# Heavy and light chain replacements in an Fv against a SUKH-1 protein

A loop isoleucine, flanked by tyrosines and glutamates, marked the binding site on the target, an SMI1/KNR4 family (SUKH-1) protein from Pseudomonadota. The binder was an antibody Fv. All structures and changes in binding were computed, not measured.

Target sequence: MEYHLTEGQLNGPAEVSAVDGLSTHLGVALPDSYIEFLKKHDGGEGFIRDSYIVFWKAEEIIDFNREYEVETYAPGIFLFASDGGGEGYGFDTEDAALPIVRIPFIGVERKYAISVASDIPDLFARLADRNEWPE

Starting Fv: VH: EVQLVQSGAEVKKPGSSVKVSCKASGGSFRRSLISWVRQAPGQGLEWMGGIIILLGKINYAQKFQGRVTITADESTSTAYMELSSLRSEDTAVYYCARLVNDGGKREISWGQGTLVTVSS VL: NFMLTQPHSVSESPGKTVTISCTRSSGNIESSEVYWYQQRPGSAPTTVIYRDDKRPSGVPDRFSGSIDSSSNSASLTISGLKTEDEADYYCQSIENKNYILVFGGGTKLTVL

This is the structural model for those sequences.
């Protein structure tokens, strides 16, 4: 799948060692669609239609999750992106399908997580359709 | 254990600016959301803006957009709020409030407040 | 954006129980954390409840917080009222996308 952002851009490919490090740290396999995304784009930022998104670089993701104490407050959530504001996107690793959730940074807890997409291509499609996420 | 100490009271003339400091101790400054909240005499609490230190993200209430500037200095663990073009209705106590993620707790602490009086 | 609505004042006798409501105007009260602050005249606010129902160290267990999804509201309950509990009480939640602190209008508690 070809990915495109406006008023910004996606980076070039992630280092293989950084991608392998994520899988090792997480202790479960990352979704194939996300691995394929990282092989093309080590993060980036910009718009999908009217929605801003910041995909973090593979080498930064573990540090971001540690700094927000995600494992303490929302066990099983693994953040990989943000909306450029106060909310992040992550995989819910307590579900074998590894769905994408949206969760607030300032109140990061599983009970505030909202399922928003099934995988990376679905996330792009849903953001492009301008669907409002429930609050 | 978490403390916020603000700069002292100020008397200002209309049209001038004020800069209030908020020095934090205890907990991780880097993992803090620091907000500025004011309270006019006899009124409730009014959010002015805030900064997520780790992300470097700043947001301002629409009412204050263009007059307020929020900054932080990690090396001194100090946040600042500057309000320009002061009017008499800006007379209030200005508070910093700190939400910090710290060891499984996410508590909010308040500074002691800074009285700013705007009068001719 | 949403608003939080509190009663302007409540009063109750020492030893009794009071509940202060905090109703969210739009969106779901459960979408973000709720905090409660006590403010005595001339003093800074202090936190009595954080993360919906948790007490900071030093806050008596007669203070409790709760969430009611059906009424889209939060509540602060103070049992065994003491005259020292006479203060203004504010609820606060967070508009997550823009990390805005949204305060209720405040409730004056009188202990008669």
């Amino acid at each position: 799948m070809e990915y495109h952002l406006t008023e910004g851009q996606l980076n070039g490919p992630a280092e293989v060692s950084a991608v392998d490090g994520l899988s090792t740290h997480l202790g479960v396999a990352l979704p194939d669609s996300y691995i394929e995304f990282l092989k093309k784009h080590d993060g980036g930022e910009g718009f999908i239609r009217d929605s801003y998104i910041v995909f973090w670089k593979a080498e930064e993701i573990i540090d971001f999750n540690r700094e927000y104490e995600v494992e303490t407050y929302a066990p099983g959530i693994f953040l990989f992106a943000s909306d450029g504001g106060g909310e992040g996107y992550g995989f819910d690793t307590e579900d074998a399908a590894l769905p994408i959730v949206r969760i607030p940074f300032i109140g990061v807890e599983r009970k505030y997580a909202i399922s928003v997409a099934s995988d990376i291509p679905d996330l792009f499609a849903r953001l492009a359709d301008r669907n409002e996420w429930p609050e | 254990e978490v403390q916020l100490v603000q700069s002292g009271a100020e008397v200002k003339k209309p049209g001038s600016s004020v800069k209030v400091s908020c020095k934090a101790s205890g907990g991780s400054f880097r993992r803090s959301l620091i907000s500025w909240v004011r309270q006019a005499p006899g009124q409730g609490l009014e959010w002015m803006g805030g900064i997520i230190i780790l992300l470097g993200k700043i947001n301002y209430a629409q009412k204050f957009q263009g007059r307020v500037t929020i900054t932080a200095d990690e090396s001194t663990s100090t946040a600042y709020m500057e309000l320009s073009s002061l009017r008499s209705e800006d007379t209030a106590v200005y508070y910093c409030a700190r939400l910090v993620n710290d060891g499984g707790k996410r508590e909010i602490s308040w500074g002691q407040g800074t009285l700013v009086t705007v009068s001719s | 954006n949403f608003m939080l609505t509190q009663p302007h004042s409540v009063s109750e006798s020492p030893g009794k129980t009071v509940t202060i409501s905090c109703t969210r105007s739009s969106g779901n009260i459960e979408s973000s954390e709720v905090y409660w602050y006590q403010q005595r005249p001339g003093s800074a606010p202090t936190t009595v409840i954080y993360r919906d129902d948790k007490r900071p160290s030093g806050v008596p267990d007669r203070f409790s917080g709760s969430i009611d999804s059906s009424s889209n509201s939060a509540s602060l309950t103070i049992s065994g009222l003491k005259t020292e509990d006479e203060a203004d009480y504010y609820c606060q939640s967070i508009e997550n996308k823009n990390y805005i602190l949204v305060f209720g209008g405040g409730t004056k508690l009188t202990v008669l």

That isoleucine, target I106, lay against heavy L33, I52 and L99 and light I94. Numbering is sequential along each chain, and residues marked heavy or light belong to the binder.

## Heavy R106→Y

Heavy R106 in CDR-H3 rested against target Y73 and G107, hydrogen-bonded to the target I106 backbone and formed a salt bridge with target E109. In predicted binding, the variant was severely impaired relative to the starting design, which remained the current lead. No reliable pose emerged. Tyrosine cannot form the salt bridge, a likely part of the cost.

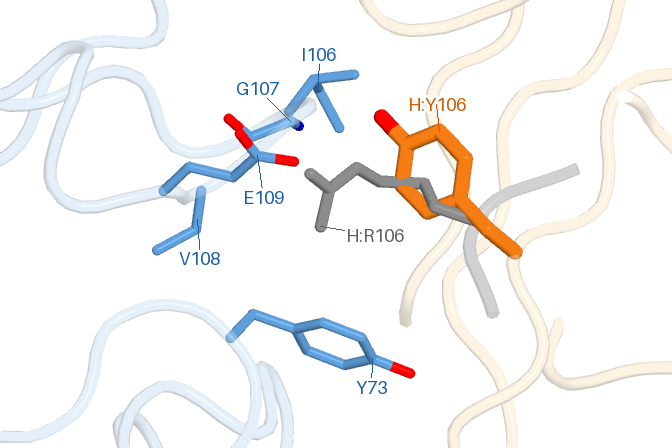
Heavy R106→Y, with the old side chain in gray, the new one in orange and target Y73, I106, G107 and E109 in blue. Throughout, dashed lines are the polar contacts of just the one model drawn; some don't hold up in repeat predictions, and the text doesn't count them.

## Heavy K105→W

Heavy K105 in CDR-H3 hydrogen-bonded through its backbone to target Y73. With tryptophan there, affinity was expected to fall sharply, so lysine stayed. The Fv could not be placed with confidence. A backbone contact does not explain this, though the bulky indole may have distorted the loop.

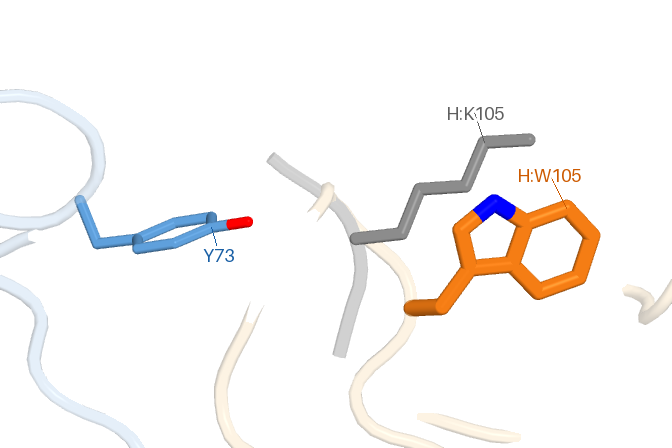
Heavy K105→W beside target Y73.

## Light I94→L

Light I94 in CDR-L3 leaned on target I106. Carrying leucine, the binder formed a far weaker predicted interaction than the current lead, and its position on the target was uncertain. Since the two side chains are isomers, the fit probably depended on isoleucine's shape.

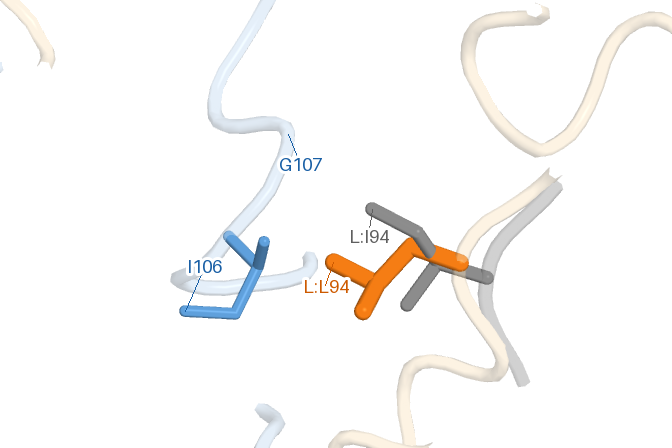
Light I94→L, overlaid on the earlier design's pose, with target I106 and G107.

## Heavy D102→K

Heavy D102 in CDR-H3 only grazed target E69 and Y73. The lysine variant's computed binding was greatly impaired, and it had no dependable pose. Such faint contacts do not account for the loss; reversing the charge may have unsettled a loop that already held heavy K105 and R106.

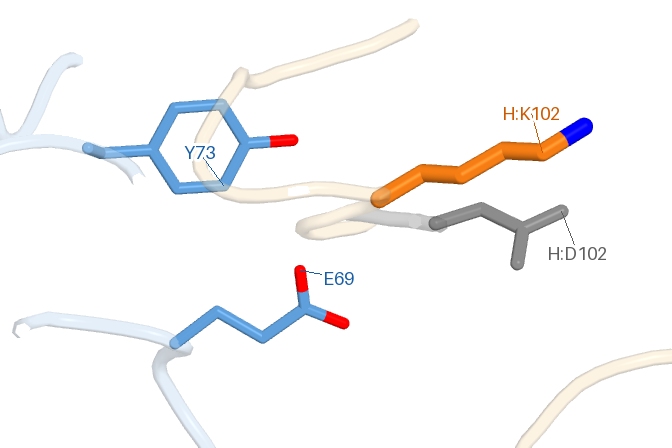
Heavy D102→K, overlaid on the earlier design's pose, with target E69 and Y73.

## Light Y99→F

Light Y99 in CDR-L3 lay over target G85 and G86. With phenylalanine, affinity was predicted to increase, and this variant became the current lead. The ring stayed on target G85, while heavy K57 reached target G84 and heavy R106 lost its hydrogen bond to the target I106 backbone. Removing the hydroxyl may have lowered the cost of shedding water against this glycine loop.

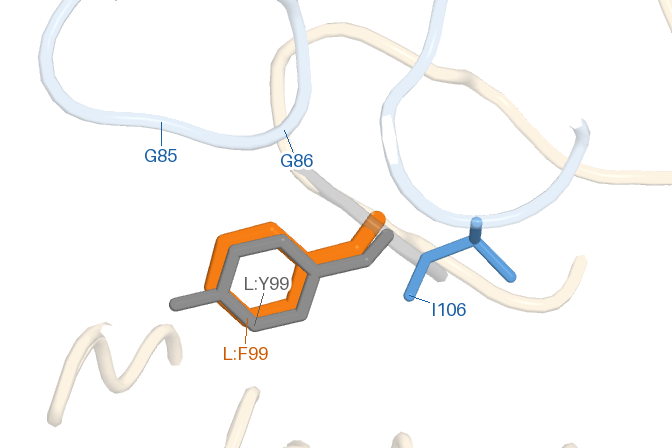
Light Y99→F with target G85, G86 and I106.

## Heavy R31→K

Heavy R31 in CDR-H1 touched target E67 and E69, forming a salt bridge with the latter. With lysine, the modelled interaction roughly matched that of the current lead, which was retained. Lysine kept the contact and salt bridge with target E69, suggesting that either positive side chain served.

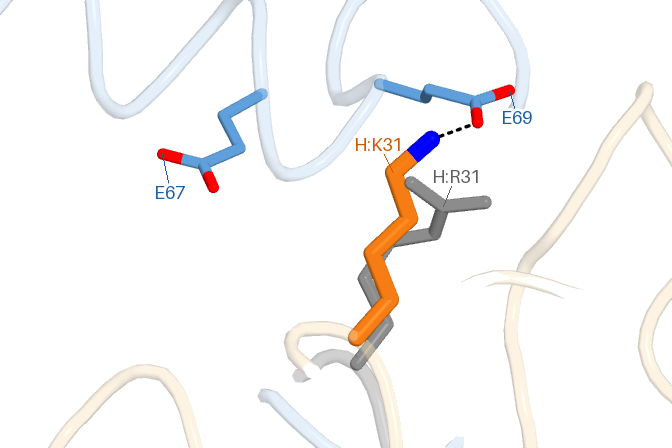
Heavy R31→K with target E67 and E69.

## Heavy R106→F

In the current lead, heavy R106 lay against target G107 and paired with target E109. Binding-wise, the phenylalanine variant was predicted to be badly impaired. The ring merely brushed target G107; heavy G103 gained a backbone hydrogen bond to target Y73, and light E33 lost one to target Y112. Both aromatic replacements removed the salt bridge, pointing to a need for arginine's charge and reach.

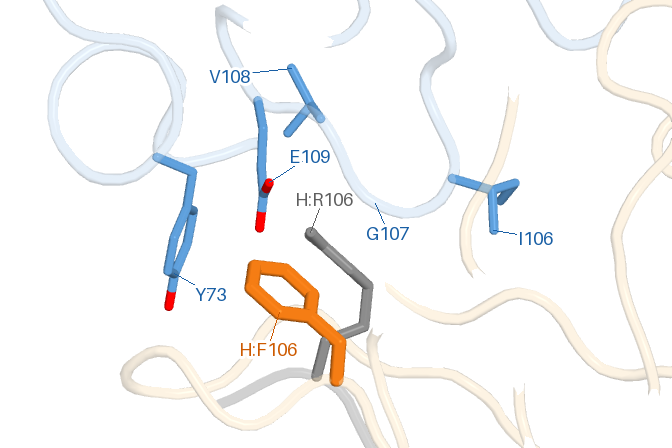
Heavy R106→F with target Y73, I106, G107 and E109.

## Heavy K57→T

Heavy K57 in CDR-H2 contacted target G84. On replacement with threonine, the expected affinity rose, making this variant the current lead. Threonine settled against target G85 instead. A short, neutral side chain may suit the glycine loop better than a long, flexible, charged one.

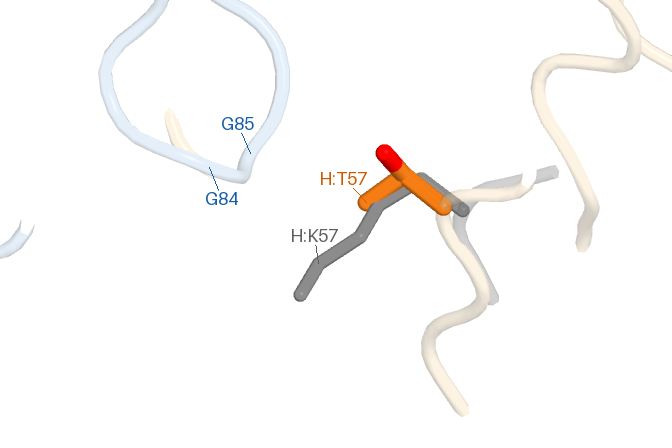
Heavy K57→T with target G84 and G85.

## Light K97→N

Light K97 in CDR-L3 shared a backbone-to-backbone hydrogen bond with target G86 and a salt bridge with target E132. Carrying asparagine, the binder had a weaker computed interaction than the current lead. The backbone bond survived but the salt bridge did not, so the lost charge was the likely cause.

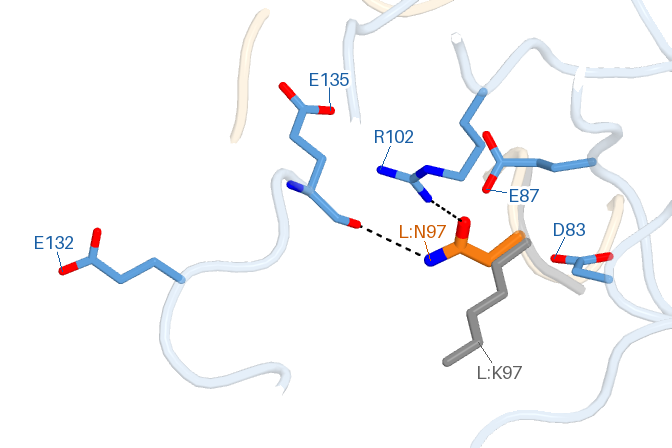
Light K97→N with target D83, E87, E132 and E135.

## Light F99→M

Light F99 rested on target G85. In predicted binding, the methionine variant was essentially unchanged, and phenylalanine stayed. Methionine spread across target G85, G86 and I106, and heavy chain contacts shifted around target E67, Y68 and Y73. The position seemed to favor a nonpolar side chain without requiring a ring.

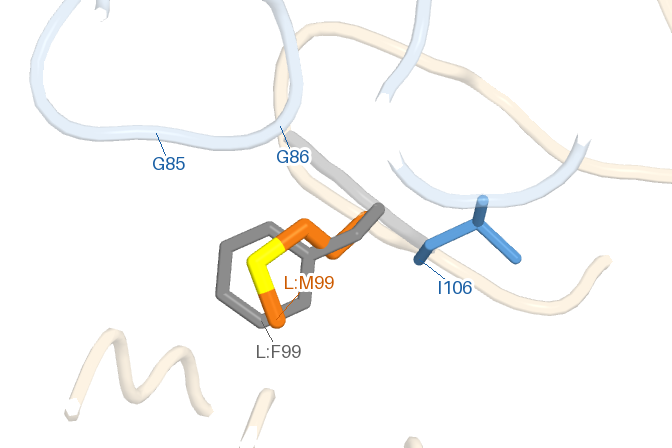
Light F99→M with target G85, G86 and I106.

## Heavy N101→M

Heavy N101 in CDR-H3 touched target Y73 and hydrogen-bonded to the target Y68 backbone. With methionine, affinity was expected to stay about level, so the current lead stood. Methionine kept the target Y73 contact, and heavy L55 gained one with target Y68, perhaps offsetting the lost hydrogen bond.

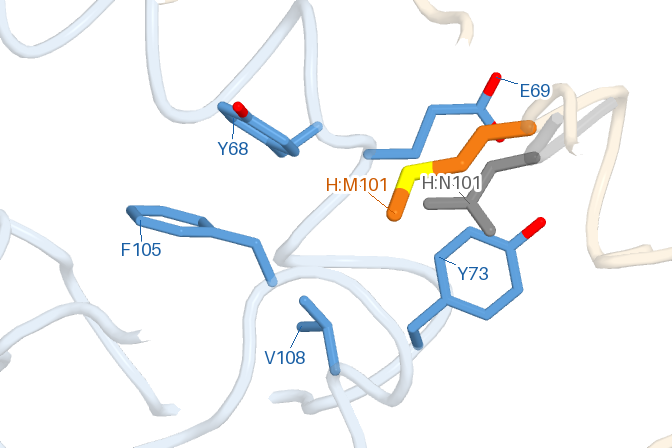
Heavy N101→M with target Y68, Y73 and F105.

## Light S31→A

Light S31 in CDR-L1 made only glancing contact with target Y112 and E135. Carrying alanine, the binder about equalled the current lead in modelled binding and did not displace it. Alanine still skimmed target Y112, suggesting that the hydroxyl added little at this edge of the interface.

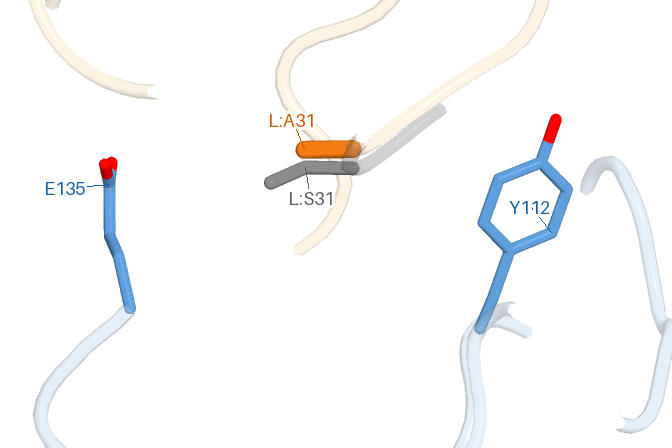
Light S31→A with target Y112 and E135.

## Light R51→Y

Light R51 in CDR-L2 pressed against target Y73 and formed a salt bridge with target E109. The tyrosine variant's predicted binding was heavily impaired, with no trustworthy pose. As at heavy 106, taking a positive partner from target E109 was the probable cause, especially with the negative light E33 nearby.

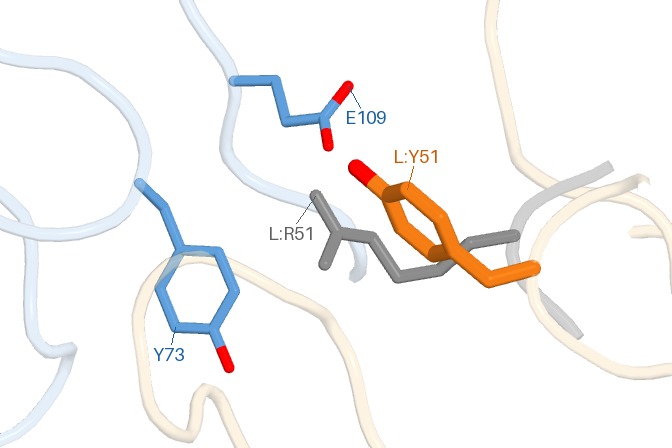
Light R51→Y, overlaid on the earlier design's pose, with target Y73 and E109.

## Light N96→Y

Light N96 in CDR-L3 sat against target E87 and P104. With tyrosine, affinity was predicted to hold roughly steady, and asparagine was kept. The ring met target P104 and I106. The heavy chain gained hydrogen bonds to the backbone of target E67 and F105 but lost contacts with target Y73, changes that may have cancelled out.

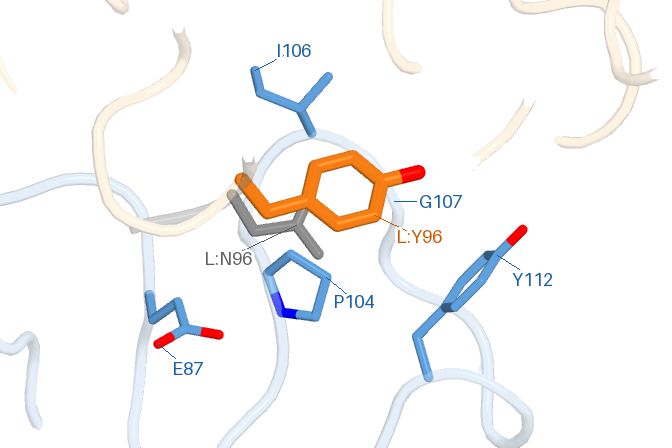
Light N96→Y with target E87, P104 and I106.

## Heavy G104→D

Heavy G104 in CDR-H3 hydrogen-bonded through its backbone to target Y73. Carrying aspartate, the binder formed a stronger predicted interaction and became the current lead. Aspartate had no lasting contact with the target. Heavy K105 and R106 let go of target Y73, while heavy R106 settled against target E109 and heavy R31 against target Y68. These contacts do not clearly explain the gain; aspartate may have steadied the loop.

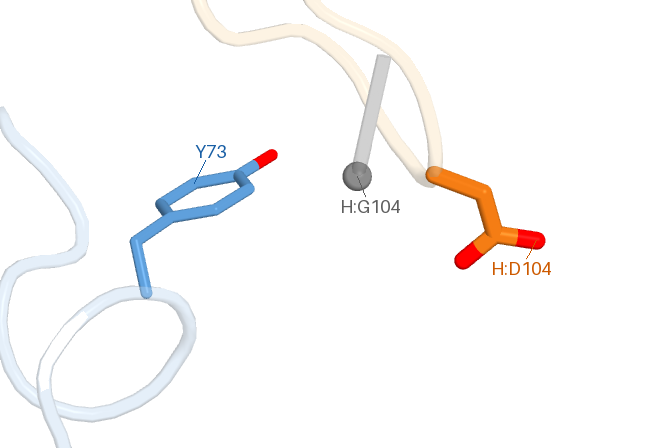
Heavy G104→D beside target Y73.

## Light K97→Y

In the current lead, light K97 showed only its backbone hydrogen bond with target G86. Binding-wise, the tyrosine variant was computed to be impaired. It kept that bond and touched target D83, but light R24 lost its salt bridge with target E135. Taken with the asparagine variant, this suggested that positive charge suited these acidic surroundings even without a steady salt bridge.

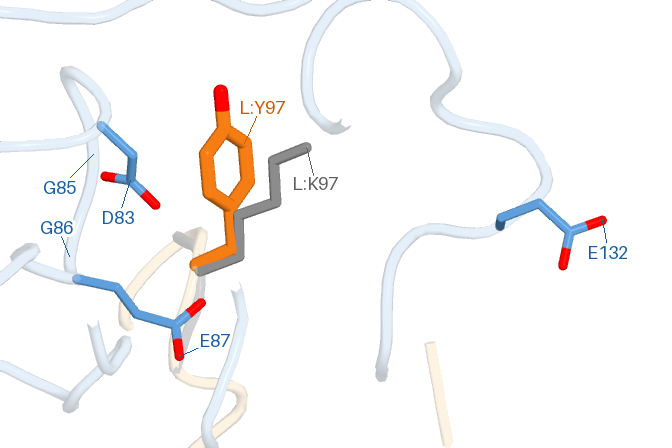
Light K97→Y with target D83, G86, E87 and E132.

## Light Y99→F + heavy K57→T + heavy G104→D

The best design carried these three replacements. Its predicted binding was far better than that of the start, and its interface was modelled with confidence.

Final Fv: VH: EVQLVQSGAEVKKPGSSVKVSCKASGGSFRRSLISWVRQAPGQGLEWMGGIIILLGTINYAQKFQGRVTITADESTSTAYMELSSLRSEDTAVYYCARLVNDGDKREISWGQGTLVTVSS VL: NFMLTQPHSVSESPGKTVTISCTRSSGNIESSEVYWYQQRPGSAPTTVIYRDDKRPSGVPDRFSGSIDSSSNSASLTISGLKTEDEADYYCQSIENKNFILVFGGGTKLTVL

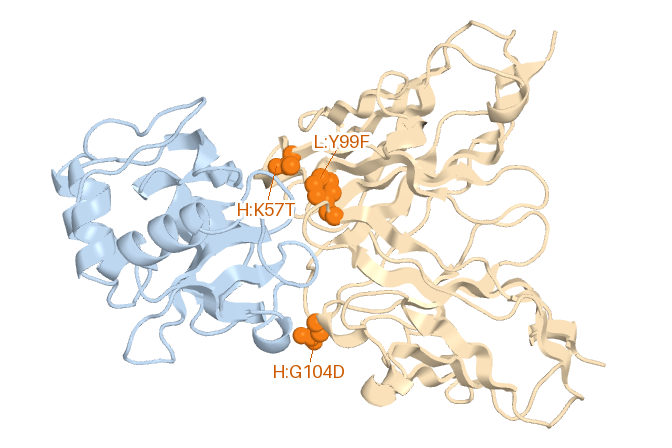
The whole final complex, with the target in pale blue, the binder in pale orange and the side chains that differ from the start as orange spheres.

The predictions favored a hydrophobic cradle for target I106, built from heavy L33, I52 and L99 and light I94, with isoleucine preferred to leucine at the last. They also favored arginines at heavy 106 and light 51 facing target E109, and lysine at light 97. Against the target's glycine loop, they preferred nonpolar phenylalanine or methionine at light 99 and short, neutral threonine at heavy 57. Within CDR-H3, aspartate was favored at heavy 102 and 104 despite little direct contact.

Heavy 31 and 101 and light 31 and 96 tolerated the replacements tried. The changes to avoid, by these predictions, were aromatics in place of the arginines at target E109, a neutral side chain at light 97, tryptophan at heavy 105 and charge reversal at heavy 102.